User: The target is competence protein ComFB from Oscillospiraceae: MAMKYQNIMEDFVTMKLDEVIDDLNCCKCDQCRRDIISYALNRLAPKYVSTDTGRALAKVGLMSSQAEIDVLTAIYEGAEVVRKHPRHPVPKK

The starting design is an antibody Fv: VH: QVQLQQSGAELVRPGTSVKVSCKASGYAARSRNAQWIKQRPGQGLEWIGVIYSLLDVIDYNANFKGKATLTADKSSSIVYMQLSSLTSDDSAVYFCARQIFSILYLKDYWGQGTTLTVSS VL: DVVMTQTPLSLPVSLGDQASISCSSSQSLLNSNGNTQLHWYLQKPGQSPKLLIYKVSNRASGVPDRFSGSGSGTYFTLKISRVEAEDLGVYFCSQSLNPRLTFGGGTKLEIK

Predicted structure:
């Protein structure tokens, strides 16, 4: 329950990726999923919070249309990187 | 072609509880998000609540607080709705759905429905 | 909660007729990103609802162009330019302005 610090973008990016991942033209294995998330997080401003109240307020802020666009843009860019530069042999999928 | 597969029909006695499952196909199952909707025979659609498991967000229609409990199994990627203290008013078809009307994409998936019959 | 009011409750038609269904909301369905969150569903007996029109006027994948949606603010209309047998069923409007979804009461489209 109590946490020291959390970058709430981690959960939000993960949720948004999982909403669209079946439509992406790239490998969808766990490693490639982590690579997309990592790519996206490195292109987005972090949103660290240290309280349960701050966490709830920050999540409300992430529901804005501009925040969603920024996150999805970063996800799509990460998916393209993974498609072009896989870290492992690409499975049939 | 994400599909939502719900558990089968239930015939139960008043005063008991039931747990309906909803499993998404594909990689989308990882998000463990769902909306739940009730439809009584000959009536319209009534929103029960929503779970966004990765965000630890659950919200209920006031009419279903204390009646419905939404949970998600992180190990199996299944979401659940439990209905407690069942009465004949709970007899209905229950749908899980995943509805996302984003600025950049659209997802609208519905489970096949689970018929619950509470017999006196 | 946003109240959705749908008329008529029943709409008997002959095949080939034009059909029109109205929906109103207790508040504007325009969200902060400029999208109006009004959608239309068709439910056939024994089936789950199927999305026809999203965000007022956009046809979902596979929906014939005889279906059209219009409206703004709090008043919306679904039109079917030439009713076919496969169009029969119950139509619902819905709003998704926030996750607390609400639905119109439904319109049963049926043969005279």

How does it sit on the target?

Advisor: All structures and outcomes here are computed rather than measured, with effects judged by comparing predicted interfaces. H: and L: mark the binder's heavy and light chains, each numbered sequentially; target residues have no prefix.

CDR-H1 lies against Asp18, Asp22 and Lys28. In CDR-H2, H:Leu55 nestles among Asp11, Phe12, Met15 and Lys59. CDR-H3 covers Ile69 and Leu72, while H:Tyr105 hydrogen-bonds to Glu19 and H:Lys107 forms a salt bridge with Asp23.

User: What does H:Leu55Val + H:Tyr105Glu do in the first round?

Advisor: Predicted affinity decreases, so the start remains the working design. The variant has no reliable pose. Valine may reach less of the leucine's patch, and glutamate may be repelled by Glu19, but their effects cannot be separated.

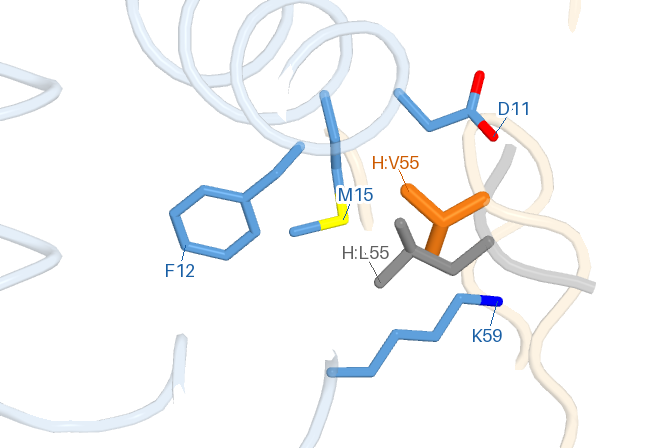
H:Leu55Val laid onto the earlier pose, with the old side chain gray, the new one orange, and target Asp11, Phe12, Met15 and Lys59 blue. Here and below, any dashes link polar atoms that lie close in one sampled model; the discussion ignores those that don't recur across predictions.

User: What about H:Ser31Thr + H:Ile103Leu?

Advisor: The modelled interaction gets stronger, and both substitutions are kept. H:Ser31 only grazes Asp18, whereas threonine, with its extra methyl, rests against Asp18 and Glu19. H:Leu103 touches Ile69 as isoleucine does. The added packing may explain the gain, though neither change is tested alone.

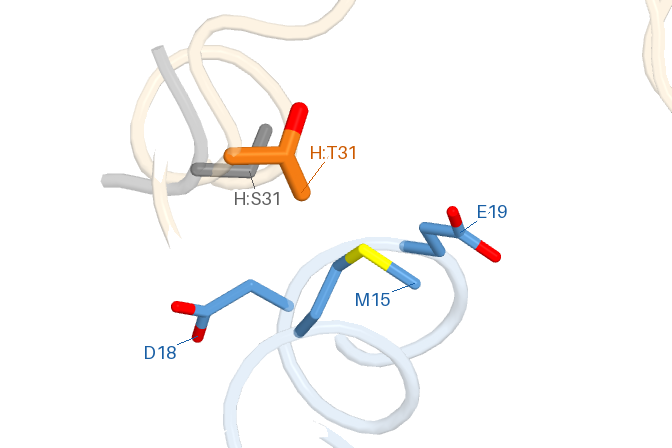
H:Ser31Thr beside target Met15, Asp18 and Glu19.

User: And L:Gln37Trp + L:Pro99Tyr?

Advisor: Predicted affinity increases greatly, and both join the working design. Neither original residue contacts the target steadily. Now L:Trp37 in CDR-L1 lies against Ser64 and hydrogen-bonds to its backbone, while L:Tyr99 in CDR-L3 meets Val60. The larger aromatic side chains seem to bridge a gap between light chain and target.

The pose also shifts: H:Phe101 gains contacts with Lys16 and Glu68, and H:Thr31 trades Glu19 for Met15.

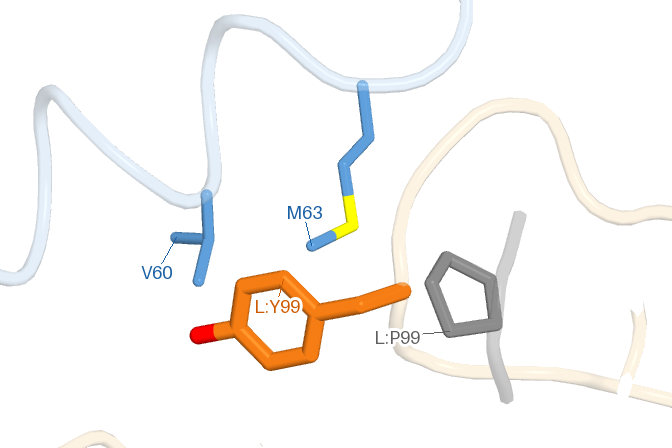
L:Pro99Tyr with target Val60 and Met63.

User: How does H:Tyr27His + L:Ser96Thr fare?

Advisor: The modelled interaction gets much weaker, and the pair is dropped. H:Tyr27 contacts Ile21, Asp22 and Lys28, but the smaller histidine merely brushes Asp22. L:Ser96 makes a backbone hydrogen bond to Ser64, whereas threonine only skims Ser65. Either loss could matter.

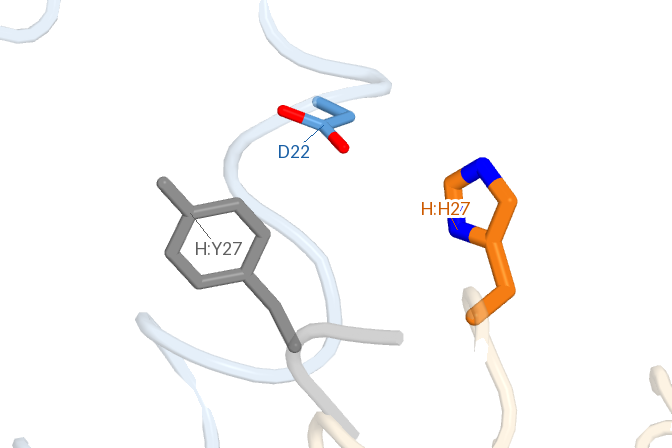
H:Tyr27His near target Asp22, with the old binder laid onto the new pose.

User: What happens with H:Asn33Arg + L:Asn33Leu?

Advisor: Predicted affinity decreases sharply, so both asparagines stay. H:Asn33 hydrogen-bonds to Glu19, and L:Asn33 bonds to the Ser65 backbone while touching Gln66 and Ile69. No dependable pose emerges for the variant. Arginine may be too long for its site, and leucine's side chain cannot hydrogen-bond.

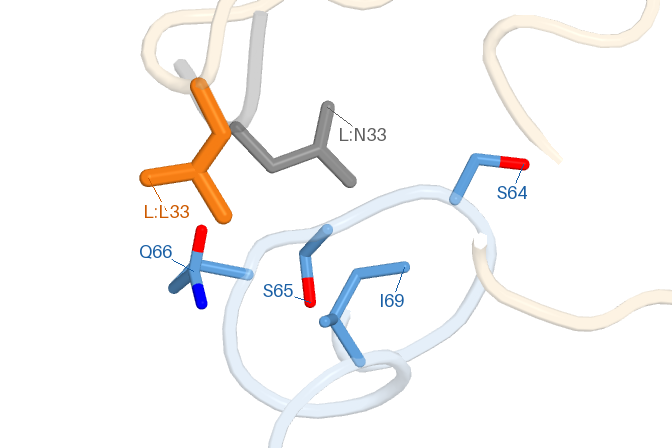
L:Asn33Leu laid onto the earlier pose, beside target Ser64, Ser65, Gln66 and Ile69.

User: What does L:Asn31Asp do alone?

Advisor: It makes the modelled interaction much weaker and is not kept. Asparagine hydrogen-bonds to the Ser64 backbone; aspartate lies against Gln66 instead, and H:Val57 loses Ala56 and Val60. Aspartate has a similar shape but is charged and lacks the amide's hydrogen-bond donor, which probably makes it a poor partner for a backbone carbonyl.

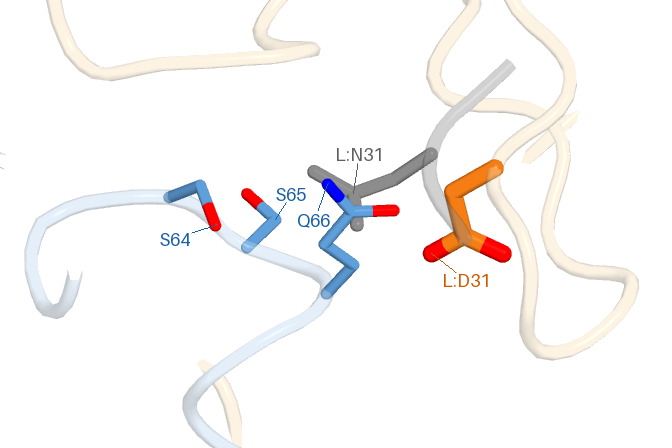
L:Asn31Asp with target Ser64, Ser65 and Gln66.

User: And a round with L:Asn33Thr + L:Tyr99Pro?

Advisor: There is a large decrease in predicted affinity, so the working design stands. The variant cannot be placed with confidence. Restoring proline removes the ring that meets Val60, and threonine may be too short to reach the Ser65 backbone as asparagine does.

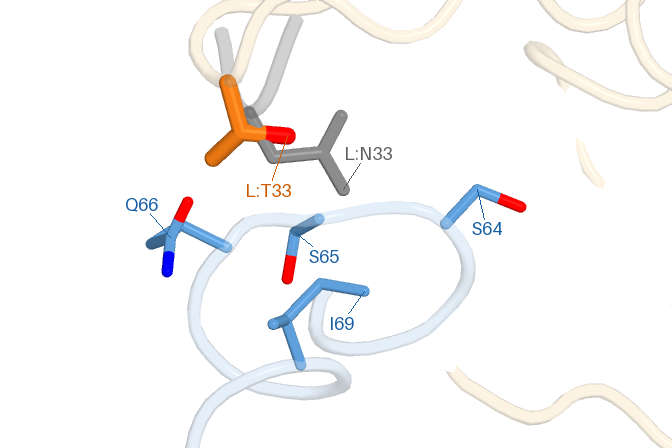
L:Asn33Thr laid onto the earlier pose, near target Ser64, Ser65, Gln66 and Ile69.

User: What comes of H:Leu103Phe + L:Ser96Lys?

Advisor: Predicted affinity is about unchanged, and neither is adopted. H:Leu103 touches Leu72 and Tyr76 in the current pose, while phenylalanine keeps only Tyr76. L:Lys96 loses serine's backbone hydrogen bond to Ser64. That bond may be dispensable, unless the two changes offset each other.

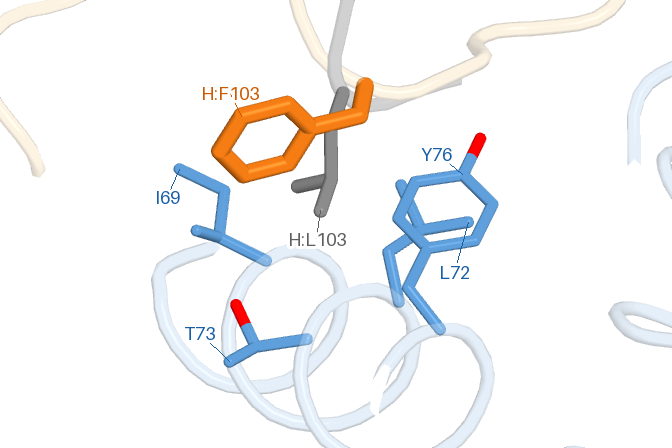
H:Leu103Phe with target Ile69, Leu72, Thr73 and Tyr76.

User: How about H:Leu54Met?

Advisor: Predicted affinity increases, and methionine enters the working design. Leucine at this CDR-H2 position touches only Met15, while methionine reaches Thr14 too. Its longer, flexible side chain probably follows the helix surface more closely.

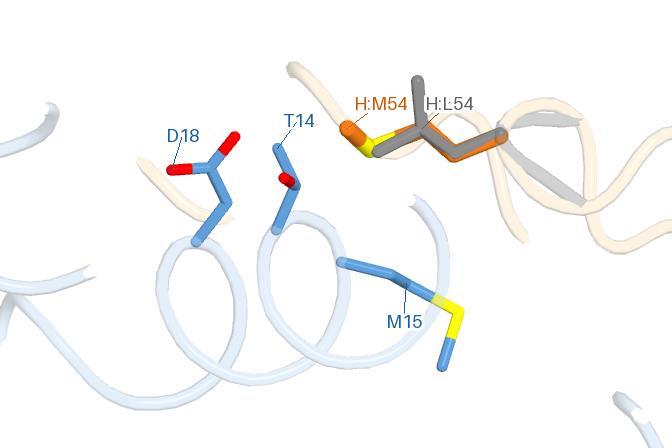
H:Leu54Met beside target Thr14, Met15 and Asp18.

User: What follows from H:Leu55Ile + H:Phe101Leu?

Advisor: The modelled interaction gets weaker, so both are discarded. H:Ile55 keeps the backbone hydrogen bond to Lys59 but moves its packing from Lys59 to Met63. In CDR-H3, H:Leu101 retains Glu68 and Leu72 but loses phenylalanine's Ile69 contact and backbone bond to Lys16. The altered branching, the missing ring or both may loosen the fit.

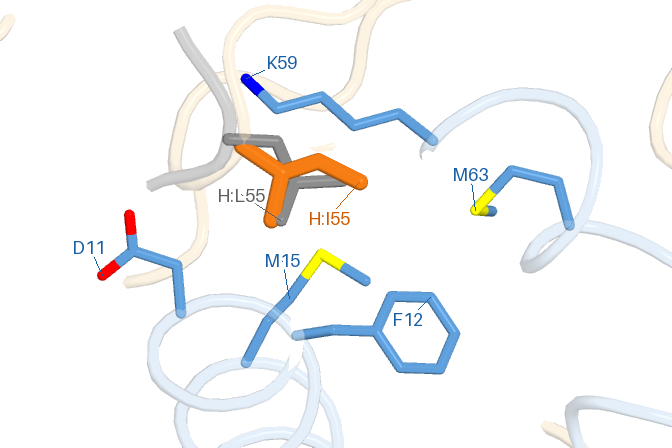
H:Leu55Ile among target Asp11, Phe12, Met15, Lys59 and Met63.

User: And H:Leu55Ile + L:Asn31Asp?

Advisor: Predicted affinity decreases steeply, leaving the working design as it is. Isoleucine again packs against Met63 in place of Lys59, and aspartate gives up the Ser64 bond for a glancing contact with Gln66. Given its effect alone, the aspartate could account for much of this.

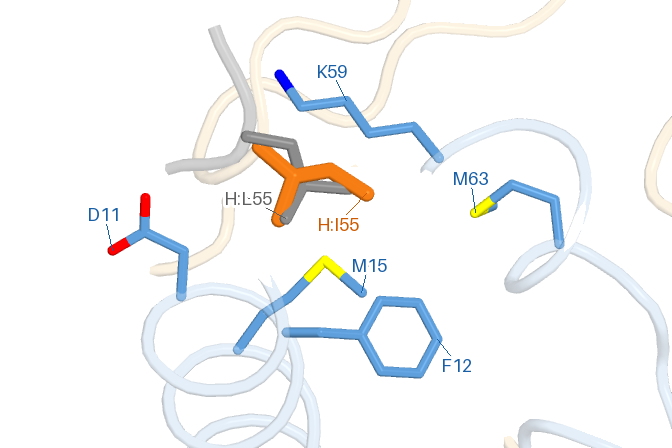
H:Leu55Ile with target Asp11, Phe12, Met15, Lys59 and Met63.

User: What about H:Lys107Arg + L:Asn31Asp?

Advisor: A much weaker modelled interaction rules this pair out. Arginine preserves lysine's salt bridge with Asp23, while aspartate again exchanges the Ser64 bond for contact with Gln66. The light-chain change is the likelier cause, though arginine's own effect is unknown.

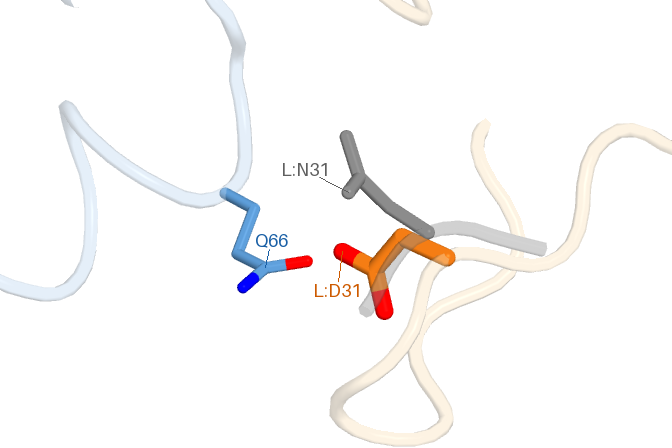
L:Asn31Asp near target Gln66, with the old binder laid onto the new pose.

User: How does H:Leu55Tyr + H:Tyr105Trp turn out?

Advisor: The modelled interaction gets far weaker, and neither is retained. H:Tyr55 loses leucine's Asp11 contact and adds Met63. H:Trp105 keeps the hydrogen bond that tyrosine now makes to Asp23 and adds Val20. The pose shifts, however, and H:Tyr27 loses Asp18, Ile21 and its bond to Asp22. The extra bulk may displace the binder.

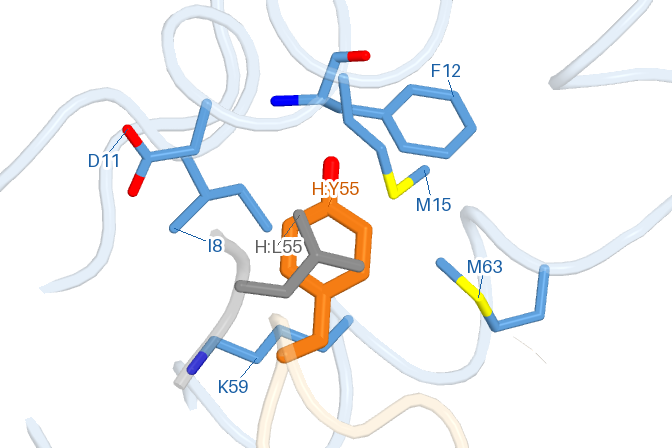
H:Leu55Tyr amid target Ile8, Asp11, Phe12, Met15, Lys59 and Met63.

User: What does H:Tyr27Arg + H:Leu103Met do?

Advisor: Predicted affinity decreases greatly, so the pair is set aside. H:Tyr27 lies against Asp18, Ile21, Lys28 and Arg33, with hydrogen bonds to Asp22, Lys28 and Arg33. Arginine replaces all this with a salt bridge to Asp23. H:Met103 keeps Leu72 and Tyr76 but loses Ile69, and the pose moves. One charge pair probably cannot replace the ring's network, though methionine may contribute to the loss.

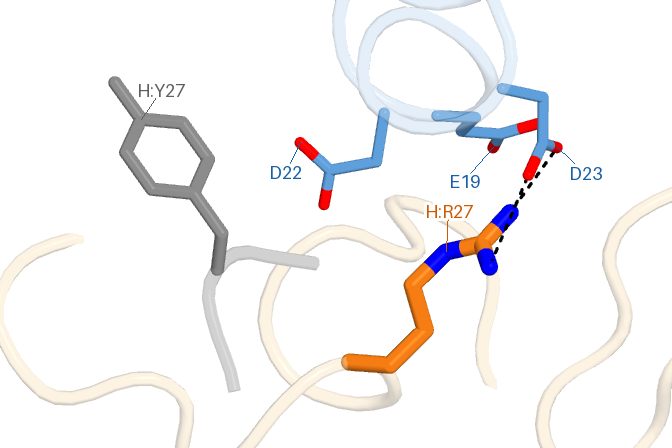
H:Tyr27Arg with target Glu19, Asp22 and Asp23, the old binder laid onto the new pose.

User: And L:Asn31Asp alone, now that H:Met54 is present?

Advisor: The modelled interaction gets weaker, though less dramatically than before, and asparagine stays. The Ser64 bond disappears again, and aspartate hardly reaches Gln66. This supports the idea that the site needs a donor.

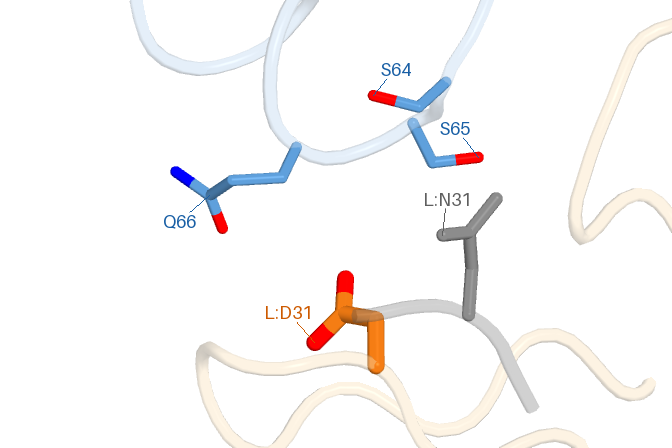
L:Asn31Asp beside target Ser64, Ser65 and Gln66.

User: What happens with H:Arg30Gln + L:Ser96Trp?

Advisor: Predicted affinity decreases sharply, and both are rejected. Glutamine would remove a positive charge near the target's Arg33, but tryptophan may crowd the spot where L:Ser96 bonds to Ser64. Without a trustworthy pose, this remains conjecture.

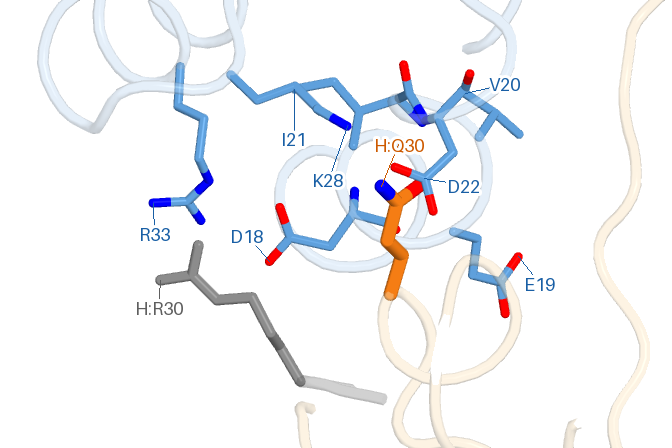
H:Arg30Gln laid onto the earlier pose, near target Asp18, Asp22, Lys28 and Arg33.

User: How about H:Ser53Ala?

Advisor: The modelled interaction stays about the same, and serine remains. Neither residue at this CDR-H2 position steadily touches the target. A salt bridge appears between H:Arg30 and Asp18, without evident benefit.

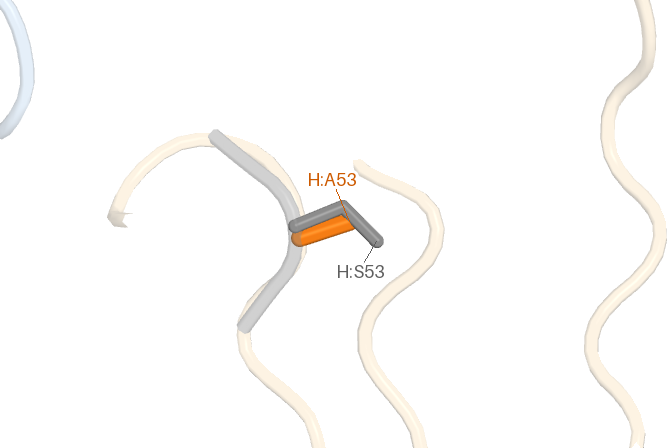
H:Ser53Ala, with no target residue close enough to draw.

User: And H:Tyr105His?

Advisor: Predicted affinity holds roughly level, so the working design keeps tyrosine. H:Tyr105 touches and hydrogen-bonds to Asp23, whereas histidine makes no lasting contact. The contacts do not explain why this costs so little.

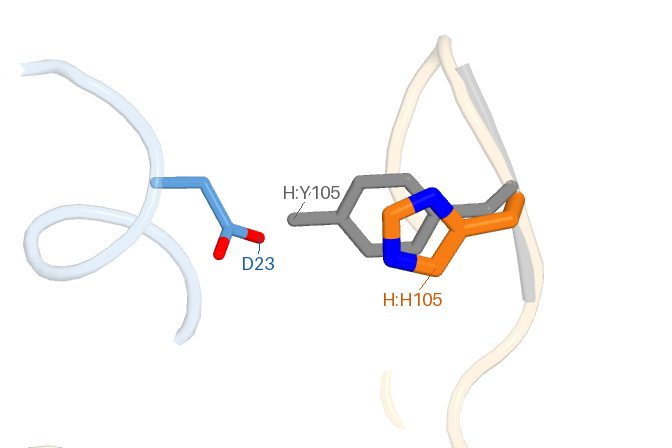
H:Tyr105His near target Asp23.

User: Which design is best overall?

Advisor: The working design, carrying H:Ser31Thr + H:Leu54Met + H:Ile103Leu + L:Gln37Trp + L:Pro99Tyr. Its predicted affinity is far higher than the start's, and its interface is modelled with confidence.

Its sequence is: VH: QVQLQQSGAELVRPGTSVKVSCKASGYAARTRNAQWIKQRPGQGLEWIGVIYSMLDVIDYNANFKGKATLTADKSSSIVYMQLSSLTSDDSAVYFCARQIFSLLYLKDYWGQGTTLTVSS VL: DVVMTQTPLSLPVSLGDQASISCSSSQSLLNSNGNTWLHWYLQKPGQSPKLLIYKVSNRASGVPDRFSGSGSGTYFTLKISRVEAEDLGVYFCSQSLNYRLTFGGGTKLEIK

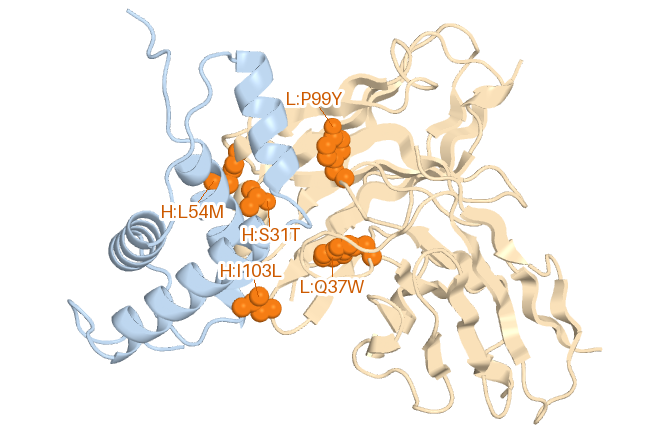
The whole final complex, with the target pale blue, the binder pale orange and side chains that differ from the start as orange spheres.

User: What does this target want from a binder?

Advisor: The predictions favor heavy-chain packing along the helices, together with light-chain contacts from Val60 through the Ser64 loop.

On the heavy chain, they favor methionine at H:54 against Thr14 and Met15. Paired substitutions also point to tyrosine at H:27 near Ile21 and Lys28, leucine at H:55 beside Phe12, and hydrophobic H:Phe101 and H:Leu103 over Ile69 and Leu72. H:Thr31, H:Asn33 and H:Lys107 meet the acidic Asp18, Glu19 and Asp23, respectively.

On the light chain, they favor the aromatic pair L:Trp37 and L:Tyr99, with neutral amides at L:31 and L:33 bonding to the loop's backbone. Alanine at H:53 and histidine at H:105 make little difference.

The clearest thing to avoid is aspartate at L:31. Less certainly, since these changes come in pairs, the predictions disfavor replacing H:Tyr27, H:Leu55 or L:Asn33, and placing tryptophan at L:96.